# Antibody swaps against a Fructobacillus acetyltransferase

The target is ribosomal-protein-alanine N-acetyltransferase from Fructobacillus.

Target sequence: MLRAATNEDLEMIAGIAESAFGQHNPLPRNLIAQQLSAGRVSYLIDGSGAAFISFSQVLDEIEIYDLAVVKGRQGQGIGQVLFNTFLQEYADNHFFLEVAEGNLAARHIYEKMGFQQYHERSNYYQDGQTAILMEKKP

Starting antibody Fv, with VH and VL each numbered sequentially: VH: EVQLVQSGAEVKKPGASVKVSCKASGYTFTRYSIHWVRQAPGQGLEWIGGIFFRLGTKVYRRKFQGRVTMTADTSTSTVYMELSSLRSEDTAVYYCARAVGTRTFDVWGQGTLVTVSS VL: DVQVTQSPSSLSASVGDRVTITCRSSQSDPILIELAVFSWYLHKPGKAPQLLIYETSRRASGVPDRFSGSGSGTDFTLTISSLQPEDFATYYCMQRLVLLATFGQGTKVEIK

All structures and binding outcomes here are computed predictions, and none has been measured.

## Round 1: VL p.Leu32Phe

True or false: this variant binds less tightly than the starting design? True, predicted binding is far weaker.

In CDR-L1, VL Leu32 nestles against the target's helical Ala106, Ile109 and Tyr110. Phenylalanine yields no reliable pose, perhaps because its ring is too bulky. The starting design remains the current lead.

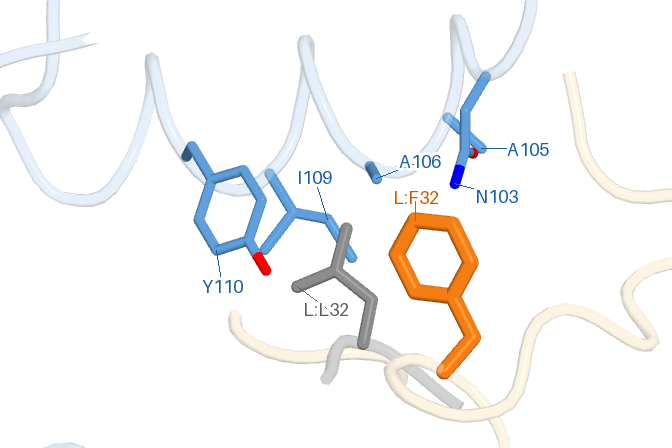
VL p.Leu32Phe near target Ala106, Ile109 and Tyr110, with the old side chain gray, the new one orange and the target blue. In every panel, a dashed line is a polar contact in that particular model; the description keeps to bonds found in a majority of the models.

## Round 2: VL p.Thr56Ala

What's this swap likely to do to binding? Likely enhance it.

In CDR-L2, VL Thr56 hydrogen-bonds to the backbone of target Gln74 and Gly75. Alanine simply rests against Gly75. Meanwhile, VL Phe76 gains contact with target Gln74, and VL Glu34 loses its bond to target Val69. A smaller side chain may let the target loop settle better. The swap is kept.

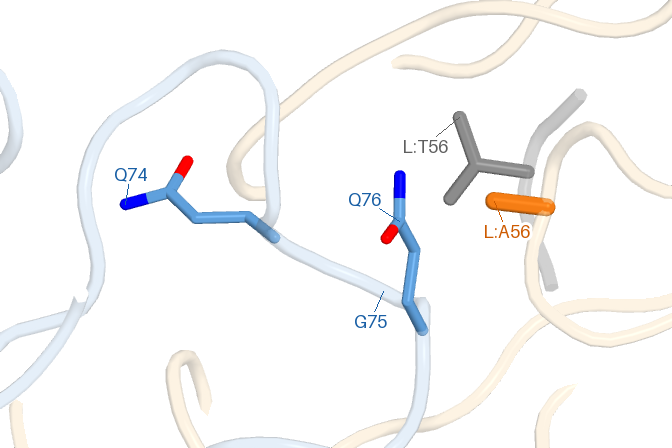
VL p.Thr56Ala beside target Gln74, Gly75 and Gln76.

## Round 3: VL p.Phe38Tyr

Compared with the current lead, does this version bind better? Yes, predicted binding improves greatly.

Both residues make the same backbone-to-backbone hydrogen bond from CDR-L1 to target Gly75, so the contacts don't explain the added hydroxyl's benefit. Tyrosine carries forward.

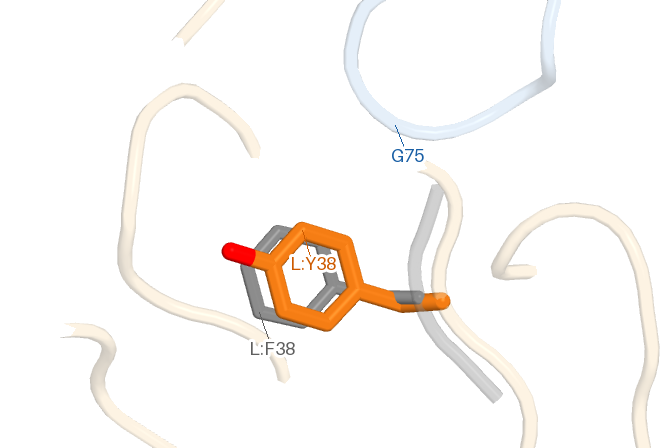
VL p.Phe38Tyr beside target Gly75.

## Round 4: VL p.Ile31Glu + VL p.Val37Thr

What happens to binding in this variant? It likely drops sharply.

In CDR-L1, VL Ile31 touches target Leu67 and Phe83, while VL Val37 meets target Gln76 and Gly77. The variant cannot be placed confidently and is dropped. Burying a charge against hydrophobic residues could be costly, but this round cannot separate the swaps.

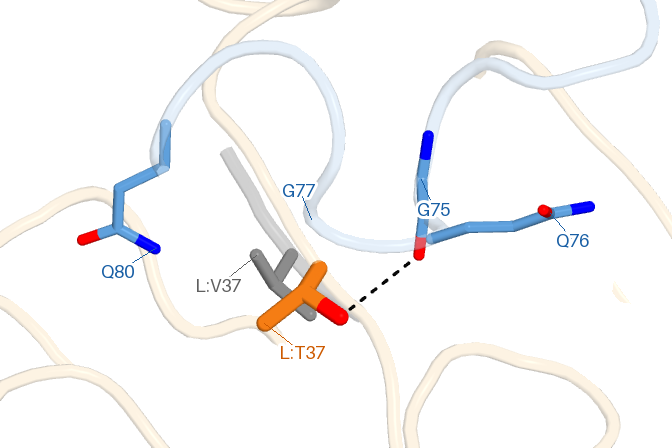
VL p.Val37Thr near target Gln76, Gly77 and Gln80.

## Round 5: VL p.Asp29Asn + VL p.Ala36Val

Do these swaps make a weaker binder? Yes, a far weaker one is predicted.

In CDR-L1, VL Asp29 contacts target Ala106 and hydrogen-bonds to Tyr110, while VL Ala36 grazes target Gly75 and Gln76. No dependable pose emerges for the variant. Asparagine might weaken that bond, or valine might crowd the loop. Neither is kept.

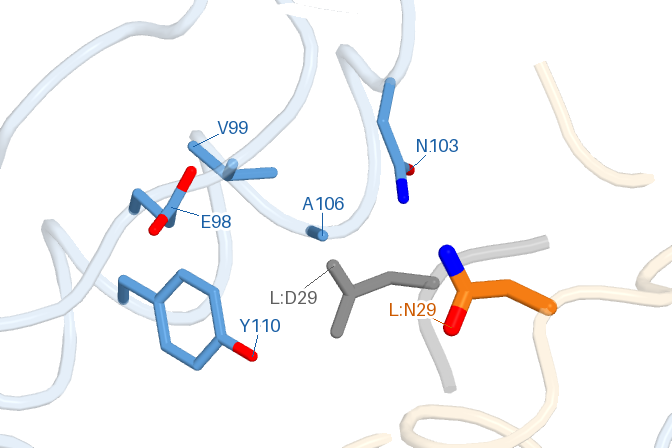
VL p.Asp29Asn near target Asn103, Ala106 and Tyr110.

## Round 6: VL p.Arg96Tyr

True or false: this variant binds less tightly than the current lead? True, modelled binding is weaker.

Neither residue at this CDR-L3 position touches the target consistently, which leaves the decline unexplained. The lead stands.

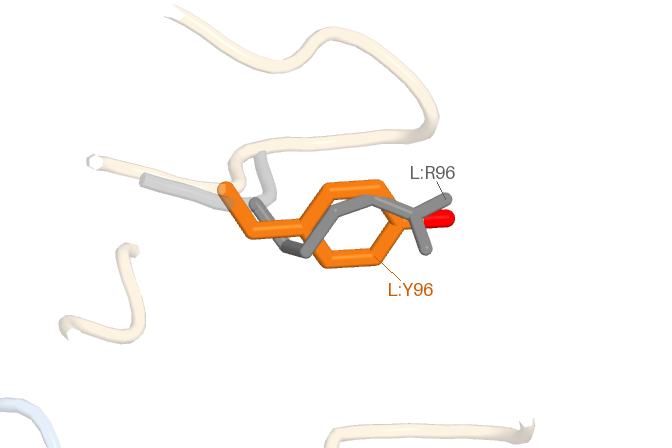
VL p.Arg96Tyr, with no target residue close enough to draw.

## Round 7: VL p.Glu34Val + VL p.Leu35Ser

What are these swaps likely to do to binding? Likely diminish it severely.

In CDR-L1, VL Glu34 lies along target Leu67, Ala68 and Val69 and hydrogen-bonds to Gln74. VL Leu35 meets target Leu67, Gly79 and Phe83. The variant has no trustworthy pose and is set aside. Small, polar serine plausibly forfeits hydrophobic packing, though valine may contribute.

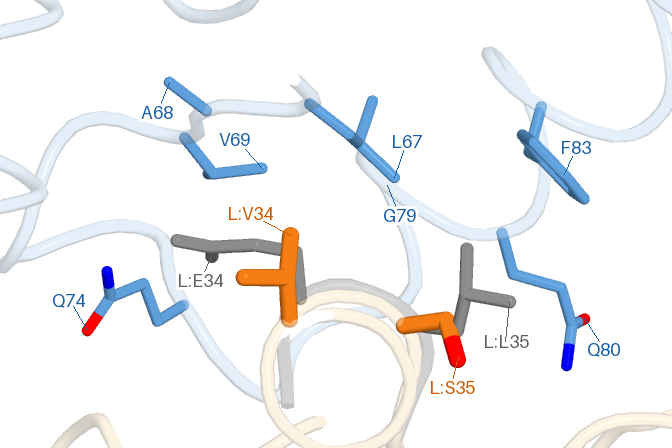
VL p.Glu34Val + VL p.Leu35Ser, overlaid on the lead's pose near target Leu67, Val69, Gln74 and Phe83.

## Round 8: VL p.Asp29Ile + VL p.Leu32Ile

Does this version bind better than the current lead? No, computed binding declines steeply.

VL Ile29 loses aspartate's bond to target Tyr110 and only brushes Asn103. VL Ile32 gives up leucine's hold on target Ala106, Ile109 and Tyr110. The pose shifts: VL Pro30 reaches target Phe21, while VL Gln27 and Ser28 lose their bonds to target Asn103. Either the missing carboxylate or the altered branching could unseat CDR-L1. Both swaps are discarded.

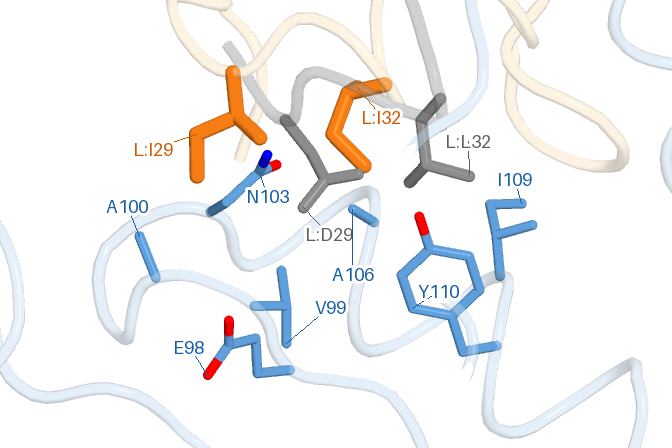
VL p.Asp29Ile + VL p.Leu32Ile near target Asn103, Ala106, Ile109 and Tyr110.

## Round 9: VH p.Arg103Gly + VL p.Arg96Tyr

What happens to binding with this pair? It likely goes up.

Neither arginine contacts the target steadily, nor does the new CDR-H3 glycine, and VL Tyr96 only skims target Gln80. However, VH Thr102 now meets target Gly77 and bonds through its backbone to target Gln80, which VL Val37 also reaches.

Since the tyrosine alone hurts this same lead, glycine appears to make the difference, perhaps by freeing CDR-H3. Whether it needs the tyrosine is untested. Both carry forward.

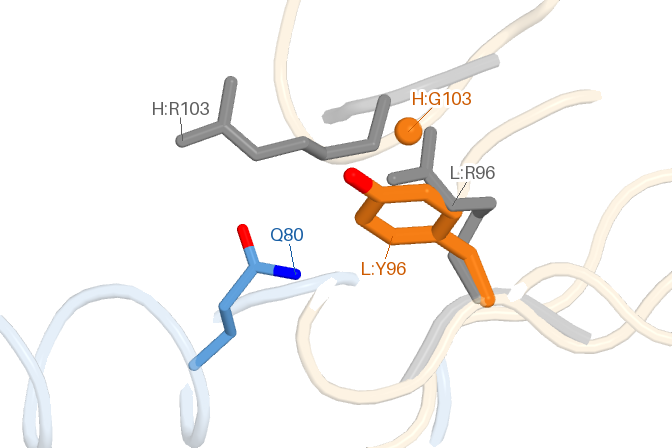
VH p.Arg103Gly + VL p.Arg96Tyr with target Gln80.

## Round 10: VL p.Gln27Leu + VL p.Ala36Ser

Do these swaps weaken the binder? No, expected binding is about the same.

In CDR-L1, VL Leu27 trades glutamine's bond to target Asn103 for a faint touch on Ile109. VL Ser36, like alanine, grazes the target's Gly75 loop. VL Glu34 regains its bond to target Val69, while VL Ile31 and Ala56 lose contact with target Phe83 and Gly75, respectively. These changes may cancel out, and the lead stays.

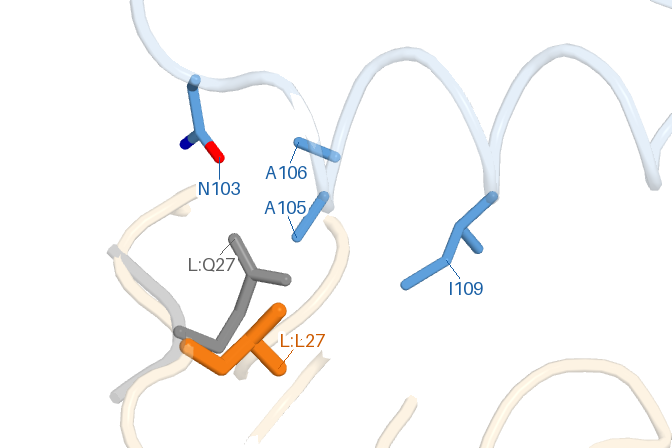
VL p.Gln27Leu near target Asn103 and Ile109.

## Round 11: VL p.Tyr38His

True or false: this variant binds less tightly than the current lead? True, and the predicted loss is large.

The backbone bond to target Gly75 survives, but VL Ile31 loses target Phe83 and VL Val37 loses target Gly77. The smaller, more polar ring may support CDR-L1 less well. Tyrosine stays.

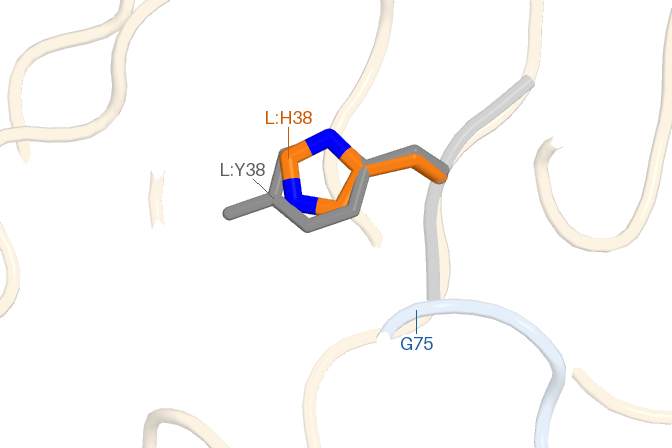
VL p.Tyr38His beside target Gly75.

## Round 12: VL p.Glu34Leu

What's this swap likely to do to binding? Likely little or nothing.

Leucine retains glutamate's packing against target Leu67, Ala68, Val69 and Gln74 without the hydrogen bond, suggesting that reach matters more than charge here. VL Leu35 exchanges target Leu67 for Gly79, and VL Val37 loses target Gly77. The lead keeps glutamate.

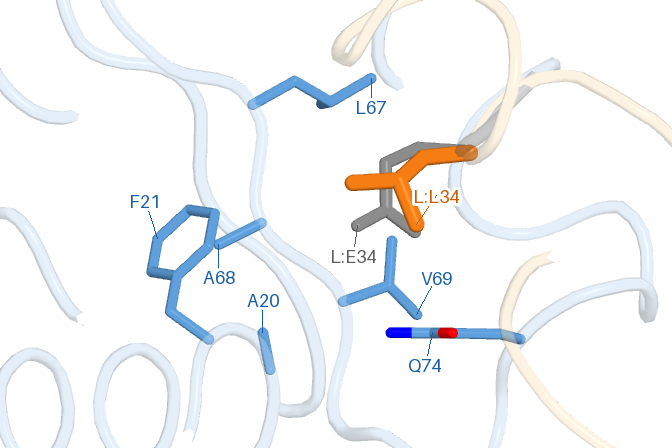
VL p.Glu34Leu near target Leu67, Ala68, Val69 and Gln74.

## Round 13: VL p.Ile31Tyr

Is binding improved over the current lead? No, it is predicted to be far worse.

Tyrosine keeps isoleucine's contact with target Leu67, trades Phe83 for Phe21 and hydrogen-bonds to Asp66. Despite further new contacts, the bonds from VH Thr102 to target Gln80 and from VL Gln27 to target Asn103 disappear. The large ring may nudge the interface out of alignment. Isoleucine remains.

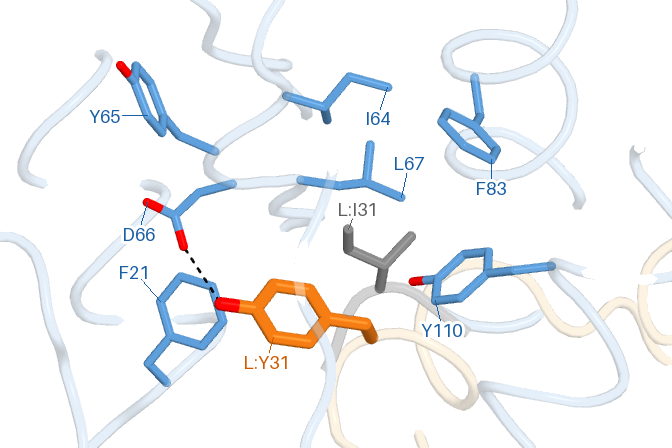
VL p.Ile31Tyr near target Phe21, Asp66, Leu67 and Phe83.

## Round 14: VL p.Val37Thr

What happens to binding with this swap alone? It likely goes down.

Valine touches target Gly77 and Gln80, whereas threonine touches Gly75 and Gly77. VL Leu35 adds a backbone bond to target Gln80 and VL Tyr38 leans on target Gly75, yet a nonpolar side chain seems preferable, so valine stays. The steeper fall in round 4 hints that VL Glu31 adds harm, although the leads differ.

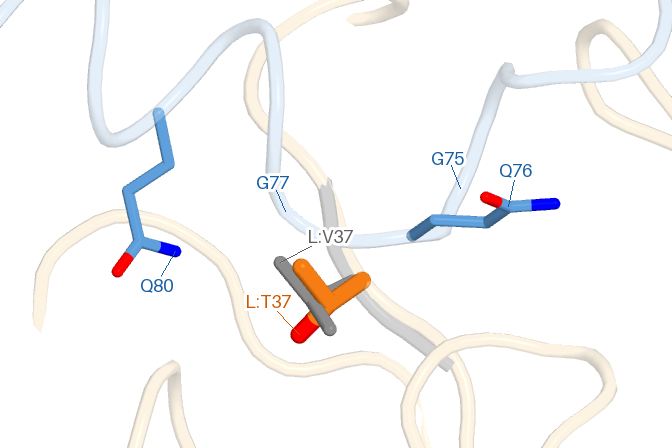
VL p.Val37Thr near target Gly75, Gly77 and Gln80.

## What this target wants

The best design comes from round 9 and is predicted to bind far better than the start. It carries VH p.Arg103Gly + VL p.Phe38Tyr + VL p.Thr56Ala + VL p.Arg96Tyr.

Final sequence: VH: EVQLVQSGAEVKKPGASVKVSCKASGYTFTRYSIHWVRQAPGQGLEWIGGIFFRLGTKVYRRKFQGRVTMTADTSTSTVYMELSSLRSEDTAVYYCARAVGTGTFDVWGQGTLVTVSS VL: DVQVTQSPSSLSASVGDRVTITCRSSQSDPILIELAVYSWYLHKPGKAPQLLIYEASRRASGVPDRFSGSGSGTDFTLTISSLQPEDFATYYCMQYLVLLATFGQGTKVEIK

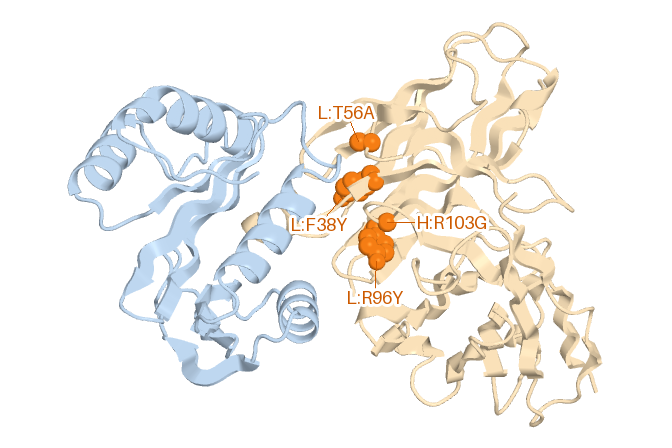
The final complex, with the target pale blue, the binder pale orange and side chains that differ from the start as orange spheres.

The predictions favor an interface carried by CDR-L1. They prefer VL Asp29 and Leu32 against the target's Tyr110 helix, aliphatic VL Ile31 and Leu35 against target Leu67 and Phe83, and nonpolar VL Val37. Evidence for VL Asp29 and Leu35 comes only from paired swaps. VL position 34 accepts glutamate or leucine.

Near target Gly75, they favor tyrosine at VL 38 and a small alanine at VL 56. Glycine at VH 103, alongside VL Tyr96, may help VH Thr102 reach target Gln80.

They disfavor aromatic bulk at VL 31 or 32, threonine at VL 37 and histidine at VL 38. Overall, good fit appears to matter more than an extra hydrogen bond.